Designing a minibinder against a GCN5-related N-acetyltransferase

A phenylalanine in a loop, offering a flat aromatic ring among small alanines and polar side chains, was the most distinctive residue of this site. It belonged to the target, a GCN5-related N-acetyltransferase from Caballeronia arvi, whose sequence here may be only one domain of the protein.

Target sequence: MNLRPAEPGDLHAIRDLVAQRGLPTSDLQSNLMEGFLVAVNDAEEVVGCVGVQRFGKSALVRSLAVSPSNEKLGLGRLLLLTLEKSCFAQGVCELWLLTMNAAGFFTAAGYAPTDKDAAPAALQFTEQFASICPASARCLMKRLGPS

Starting design, a minibinder of 77 residues: MSKKEMLQEIEEIRKIFKKEFGDNEDAIRFPLAGVKVISRLSLEEAQEAFPRYLELAERVFERLKRERDEREGRHNN

Co-folded model of the target and the binder:
């Protein structure tokens, strides 16, 4: 199991994995691959992913997905932790996300419920915030500490 | 561009969405979210954010059109 930045060739595998998990793929295009991290098995198959869109000191975490056959406790957490460290190194102070069904997972990872309307305008003008996610989606945020 | 002008452009977008999608809940929600956000921002913040809103509006419009066409199955074809 190896974690690495996504490459342009990973787009189809990422879309398939995200769709397999029942998550939206309609806005997943090649221009978002710069913000994706993938987990690859020994056969070089993509078995996990997570993405981020950065807006200055804030960022939107999205598309956290792990294949059912690799649904081990820890891979999703490892992907998320690795992404958070990368974001922090790049100057991100706040990570935001929207979730329908995974609030418990993210709460255990240190995210807290937050008013969707408190998000920066740049986040509110993403397809996730403005259109794709229903009004009932839960909004969570985590402050990455000072350093 | 002034915030009044930005809000007027969002109103025109609302009319376009209404004409194309009628009472589709996403089509109603999207322009309202734009009004809400632009109204809260300072002029400088709004000027910086508004081009992103316009790009988003185009993408949302095309996605909703695609979803409607798929759902209706083009019964007149």
């Amino acid at each position: 199991m190896n974690l690495r930045p996504a490459e342009p060739g990973d787009l189809h595998a990422i879309r398939d994995l995200v769709a397999q998990r029942g998550l939206p793929t309609s806005d997943l295009q090649s221009n978002l691959m710069e913000g994706f991290l993938v987990a690859v098995n020994d056969a070089e198959e993509v078995v996990g992913c997570v993405g981020v869109q950065r807006f200055g000191k804030s960022a939107l975490v999205r598309s956290l997905a792990v294949s059912p056959s690799n649904e081990k406790l820890g891979l999703g957490r490892l992907l998320l932790l690795t992404l958070e460290k990368s974001c922090f190194a790049q100057g991100v102070c706040e990570l935001w996300l929207l979730t329908m069904n995974a609030a418990g997972f993210f709460t255990a990872a240190g995210y807290a419920p937050t008013d969707k309307d408190a998000a920066p305008a740049a986040l509110q003008f993403t397809e996730q915030f403005a259109s794709i996610c229903p009004a009932s989606a839960r909004c969570l945020m985590k402050r990455l500490g000072p350093s | 561009m002034s915030k009044k002008e930005m809000l007027q452009e969002i109103e025109e977008i609302r009319k376009i969405f209404k004409k194309e999608f009628g009472d589709n809940e996403d089509a109603i929600r999207f322009p309202l979210a734009g009004v809400k956000v632009i109204s809260r921002l300072s002029l400088e913040e709004a000027q910086e954010a508004f081009p992103r809103y316009l790009e988003l509006a185009e993408r949302v419009f095309e996605r909703l059109k695609r979803e409607r066409d798929e759902r209706e199955g083009r019964h007149n074809n």

Nothing here was measured; all structures and outcomes were predicted.

The binder began with its second and third helices against the site. Its Val37, Ile38, Ala49, Arg52, Tyr53 and Leu56 surrounded that phenylalanine, the target's Phe125. Further out, the binder's Lys36 and Arg63 formed salt bridges with the target's Asp117 and Glu127. Each candidate was made from the best design so far, called the template, and compared with it.

Candidate 1. Following the introduction of phenylalanine in place of Tyr53, the binder was predicted to bind about as strongly as before. Either ring, on the third helix, rested against the target's Phe125. The two residues differ only by a hydroxyl group, which apparently added little to this contact. The starting design remained the template.

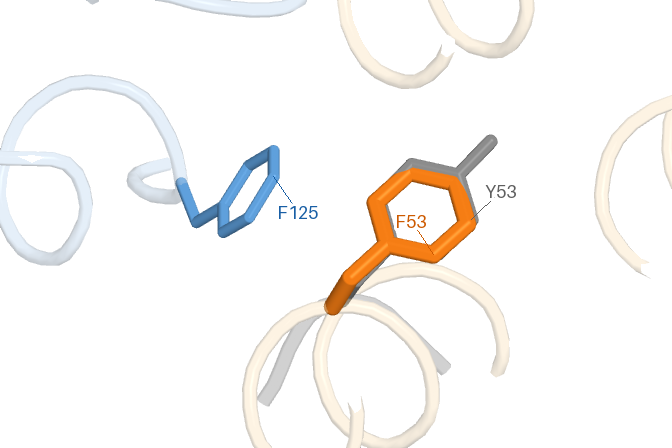
Phenylalanine in place of Tyr53 beside the target's Phe125, with the old side chain in gray, the new one in orange and the target in blue. Throughout, dashed lines are the polar contacts of just the one model drawn; the discussion ignores those that don't recur across predictions.

Candidate 2. The model said that lysine in place of Arg29, together with phenylalanine in place of Ala49, weakened the interface. From the second helix, Arg29 had hydrogen-bonded to the backbone of the target's Cys133, while Ala49, on the third, had touched the target's Phe125. The variant could not be placed reliably. Lysine offers fewer hydrogen-bond donors and phenylalanine needs much more room, so either could have been responsible. Both were dropped.

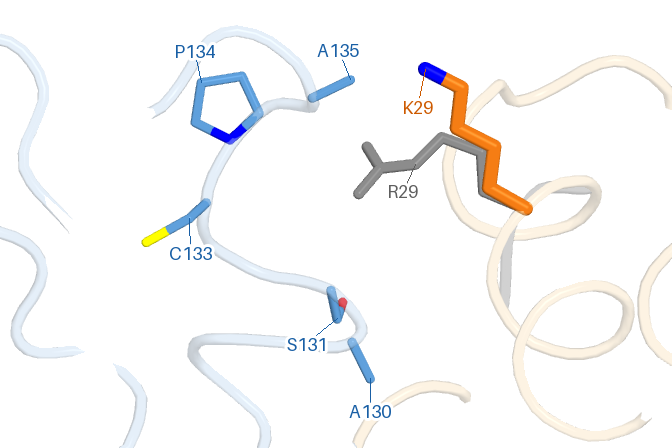
Lysine in place of Arg29, overlaid on the template's pose near the target's Ser131, Cys133 and Pro134.

Candidate 3. For the variant with tryptophan in place of Gly34 and valine in place of Arg52, the predicted strength of binding shrank. Gly34, on the second helix, had only grazed the target's Phe125; Arg52, on the third, had lain against both Phe55 and Phe125. No dependable binding arrangement emerged. Tryptophan may have crowded the ring, or valine may have been too short to cover it. Neither was kept.

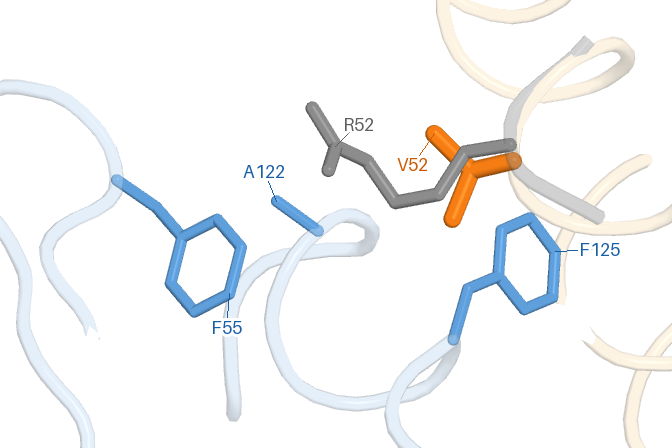
Valine in place of Arg52, overlaid on the template's pose near the target's Phe55, Ala122 and Phe125.

Candidate 4. With alanine in place of Arg63, the binder was expected to bind more weakly. This third-helix arginine had formed a salt bridge with the target's Glu127, hydrogen-bonded to Ser131 and packed against Ser26 and Ile132. A methyl group has neither the reach nor the charge for that work, which probably explained why the variant's position on the target became uncertain. Arg63 stayed.

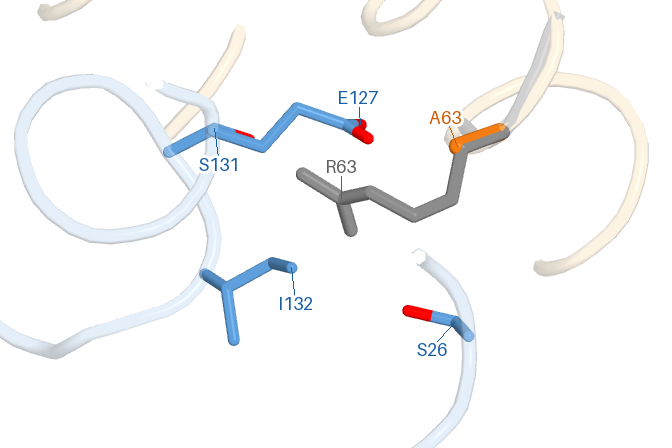
Alanine in place of Arg63, overlaid on the template's pose among the target's Ser26, Glu127, Ser131 and Ile132.

Candidate 5. According to the model, glutamate in place of Asp69 left the interface intact. Neither residue, far along the third helix, made lasting contact with the target. The change preserved a negative charge away from the binding surface, and the template was left as it was.

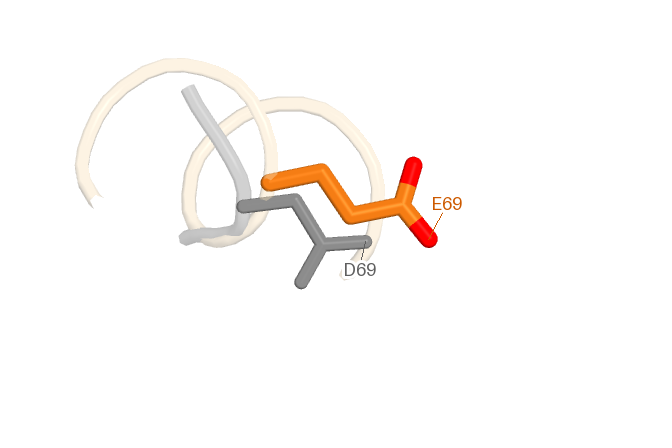
Glutamate in place of Asp69, with the old binder overlaid on the new pose and no target residue near enough to draw.

Candidate 6. For the variant with glutamine in place of Lys36, the computed strength of binding fell. From the second helix, the lysine had formed a salt bridge with the target's Asp117; with glutamine, the model found no convincing pose. An amide can hydrogen-bond but carries no charge, so the result suggested that charge pairing mattered here. Lys36 was retained.

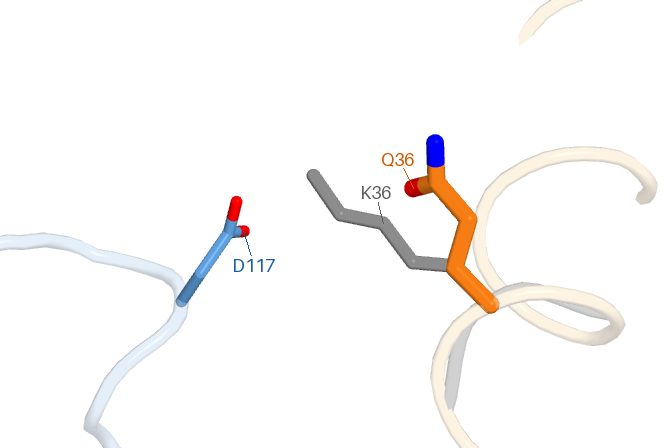
Glutamine in place of Lys36, overlaid on the template's pose beside the target's Asp117.

Candidate 7. Following the introduction of lysine in place of Arg59, predicted binding was about as strong as before. Both side chains, on the third helix, only brushed the target's Glu127. Such a loose contact seemed not to depend on which basic group made it. The template kept its arginine.

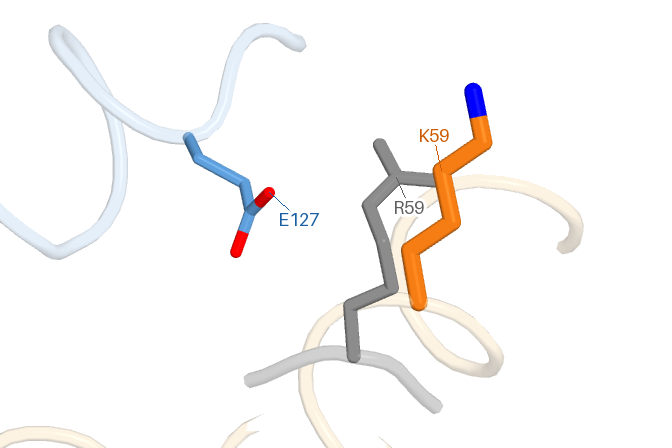
Lysine in place of Arg59 near the target's Glu127.

Candidate 8. The model said that lysine in place of Leu56 weakened the interface. The leucine, on the third helix, had nestled against the target's Phe125, Thr126 and Glu127, whereas the variant had no reliable placement. Although a lysine near a glutamate might look attractive, the likely cost was losing a branched hydrophobic group and bringing a charge into close packing. The change was discarded.

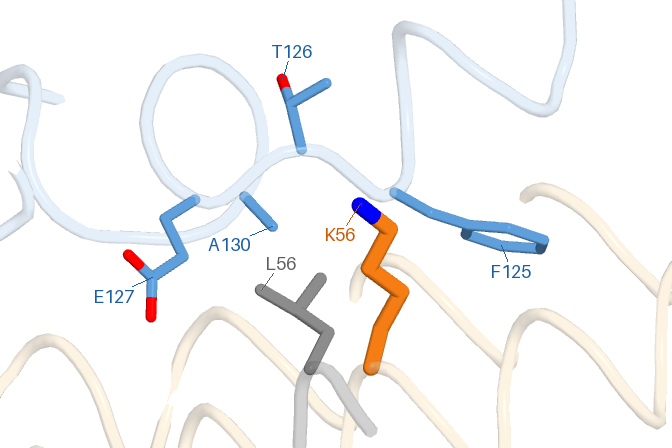
Lysine in place of Leu56 near the target's Phe125, Thr126, Glu127 and Ala130.

Candidate 9. For the variant with tyrosine in place of Arg52, the predicted strength of binding persisted. The arginine had touched the target's Phe55 and Phe125, and the tyrosine kept only the contact with Phe125. Both side chains end in flat groups that can lie against a ring, so neither the charge nor the Phe55 contact appeared essential. The template was unchanged.

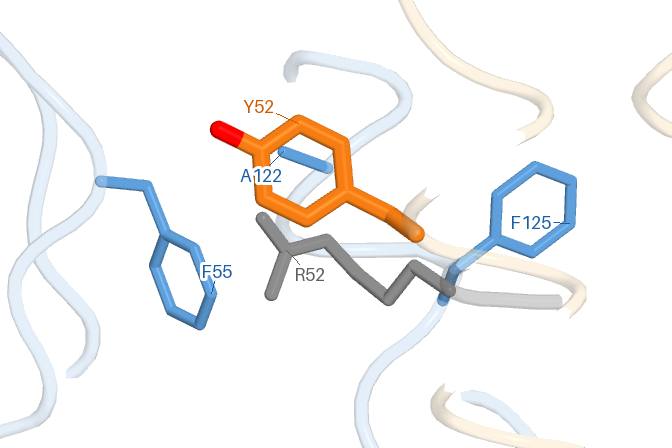
Tyrosine in place of Arg52 near the target's Phe55, Ala122 and Phe125.

Candidate 10. With leucine in place of Ala49, the binder was modelled as binding about as strongly as before. The longer side chain still met the target's Phe125 and now reached Ala121 as well. There was evidently room for it, but extra hydrophobic contact brought no clear gain, and it was not adopted.

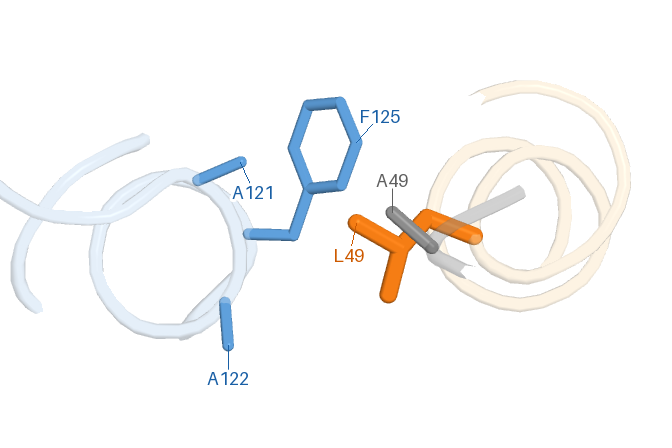
Leucine in place of Ala49 near the target's Ala121, Ala122 and Phe125.

Candidate 11. In the model, serine in place of Arg40 weakened the interface. The arginine had reached from the second helix to hydrogen-bond with the target's Gln124, and without it the binder was not placed with confidence. Serine was probably too short to span that gap, and it also removed a positive charge near the target's Asp117. It was set aside.

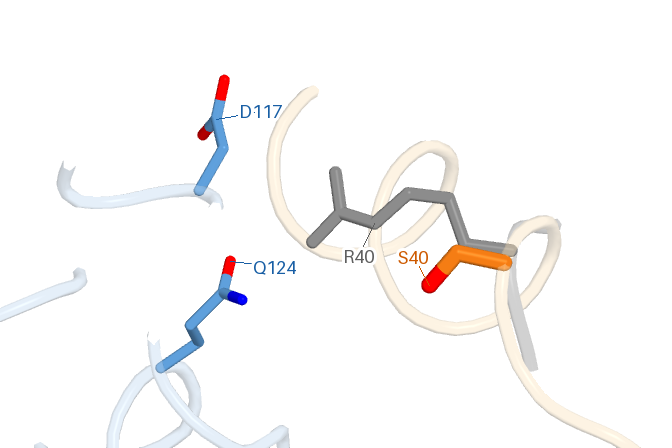
Serine in place of Arg40 near the target's Asp117 and Gln124.

Candidate 12. For the variant with glutamate in place of Arg40, the expected strength of binding shrank. Again no trustworthy pose appeared. Glutamate is longer than serine, but it cannot donate a hydrogen bond to the target's Gln124 as arginine had, and it may have repelled Asp117. Together, the two substitutions suggested a need for a long, positively charged donor. Arg40 remained.

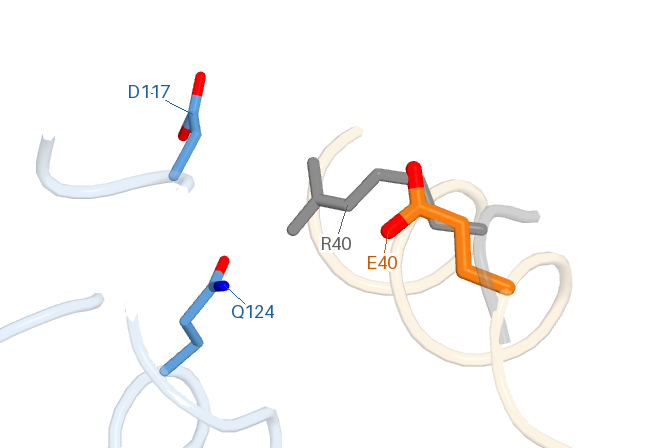
Glutamate in place of Arg40 near the target's Asp117 and Gln124.

Candidate 13. Following the introduction of glutamine in place of Ala49, the binder was predicted to bind more strongly. Glutamine added packing against the target's Ala121 to the existing contact with Phe125. Leucine had reached the same residues without a gain, so the contacts alone did not explain the difference; perhaps a polar tip suited a partly exposed spot. This candidate became the template.

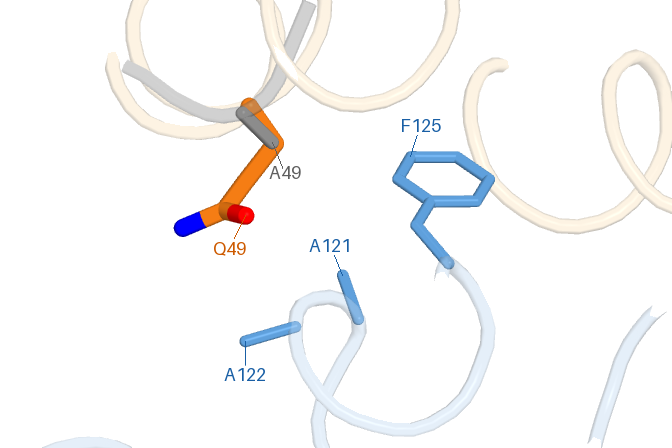
Glutamine in place of Ala49 near the target's Ala121, Ala122 and Phe125.

Candidate 14. The model said that glutamate in place of Arg59 weakened the interface. The arginine had made only glancing contact with the target's Glu127, yet the variant lacked a dependable pose. Since lysine had been tolerated, repulsion between neighboring carboxylates was a plausible cause. Charge can matter even where side chains scarcely meet. The change was not kept.

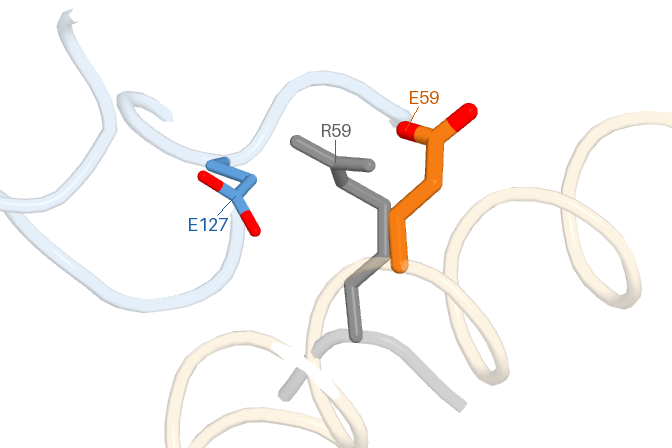
Glutamate in place of Arg59 near the target's Glu127.

Candidate 15. For the variant with leucine in place of Phe30, the predicted strength of binding grew greatly. The phenylalanine, on the second helix, had pressed against the target's Ala130, which the leucine only skimmed. The gains appeared nearby: the binder's Asp26 packed against and hydrogen-bonded to the target's Ser131, and the binder's Arg29 bonded to the backbone of the target's Phe129. The bulky ring may have kept the helix from settling against this stretch. Leu30 joined Gln49 in the template.

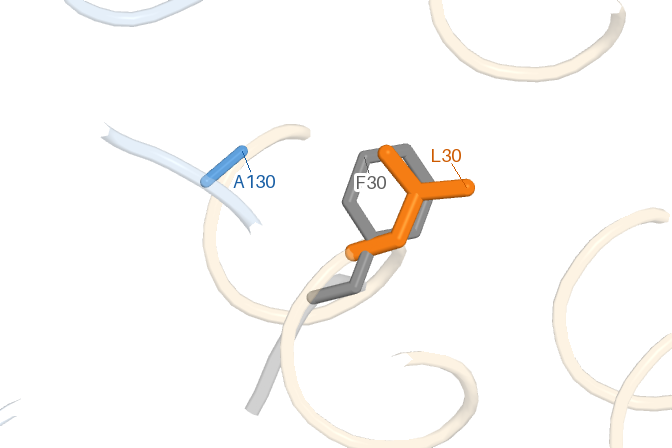
Leucine in place of Phe30 beside the target's Ala130.

Candidate 16. With glutamine in place of Ala33, the binder was expected to bind about as strongly as before. The alanine, on the second helix, had lightly touched the target's Phe125 and Ala130. Glutamine packed against Ala130 and hydrogen-bonded to the backbone of Gln124. That bond may merely have repaid the cost of stripping water from the amide and fixing a flexible side chain. The template kept Ala33.

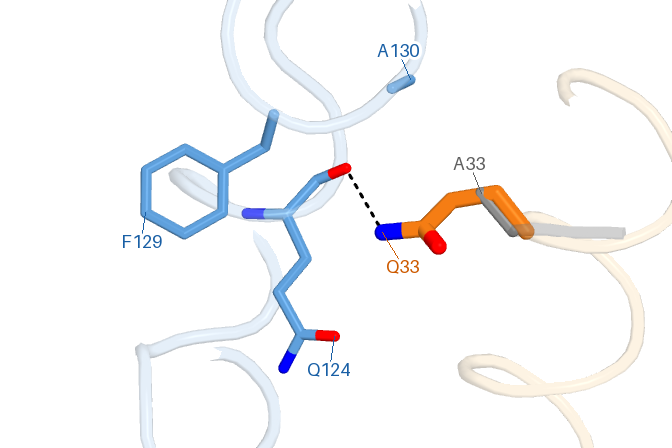
Glutamine in place of Ala33 near the target's Gln124, Phe129 and Ala130.

Candidate 17. According to the model, glycine in place of Asp26, together with tyrosine in place of Pro31, strengthened the interface. Both lay on the second helix. Glycine gave up the aspartate's packing against the target's Ser131 but hydrogen-bonded to it through its own backbone. Neither residue at position 31 had a lasting target contact. The binder's Arg29 traded its backbone bond with the target's Phe129 for one with Ile132, and gained packing against Cys133 and Pro134. Glycine may have allowed a closer approach, or removing proline may have steadied the helix; the effects could not be separated. Both changes entered the template.

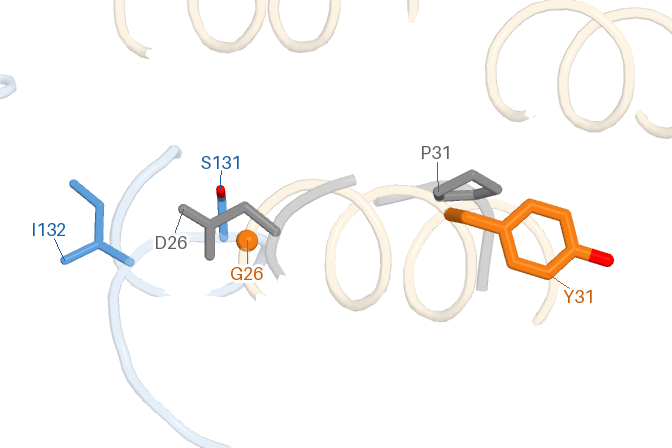
Glycine in place of Asp26 and tyrosine in place of Pro31, with the target's Ser131 and Ile132.

Candidate 18. For the variant with asparagine in place of Val37, the computed strength of binding shrank sharply. Like the valine, the asparagine lay against the target's Gln124 and Phe125 from the second helix, but other packing disappeared. The binder's Ile38, Arg29 and Val60 lost their packing against the target's Phe125, Cys133 and Ser131, respectively. A polar amide beside the aromatic ring probably unsettled the wider fit. Val37 stayed.

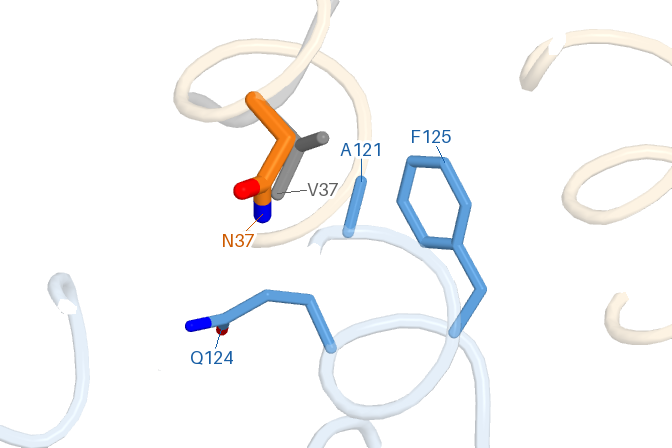
Asparagine in place of Val37 near the target's Ala121, Gln124 and Phe125.

The best design overall was candidate 17, carrying Gly26, Leu30, Tyr31 and Gln49. It was predicted to bind far more strongly than the starting design, with a confidently modelled interface.

Final design: MSKKEMLQEIEEIRKIFKKEFGDNEGAIRLYLAGVKVISRLSLEEAQEQFPRYLELAERVFERLKRERDEREGRHNN

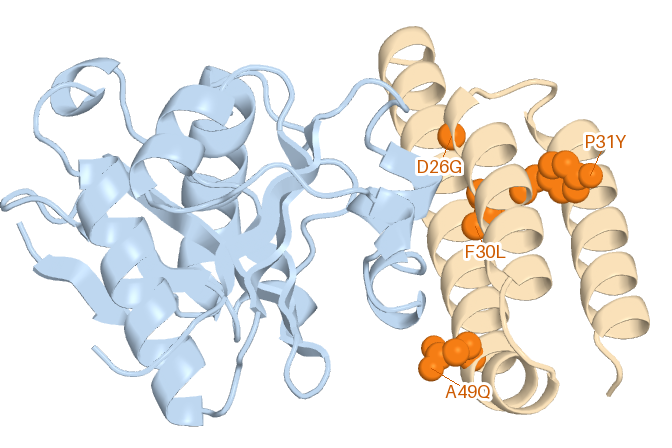
The whole final complex, with the target in pale blue, the binder in pale orange and the side chains that differ from the start as orange spheres.

Around the target's Phe125, the predictions favored hydrophobic side chains at binder positions 37 and 56, accompanied by Ile38 and an aromatic ring at 53. Position 52 accepted arginine or tyrosine, and glutamine did best among the residues tried at 49.

At the target's acidic residues, they favored long, basic side chains. The binder's Lys36 and Arg40 both formed salt bridges with Asp117 in the final model, Arg63 paired with Glu127, and either arginine or lysine served at 59.

Along the target's stretch from Ala130 to Pro134, they favored leucine over phenylalanine at binder position 30, and Gly26 with Tyr31 as a pair. In that arrangement, the backbone of the binder's Leu30 bonded to that of the target's Ala130, and the binder's Arg29 bonded to the backbone of the target's Ser131, Ile132 and Cys133. The predictions argued against putting asparagine at binder position 37 or lysine at 56, removing the positive charge at 36, 40 or 63, and setting an acid opposite the target's Asp117 or Glu127.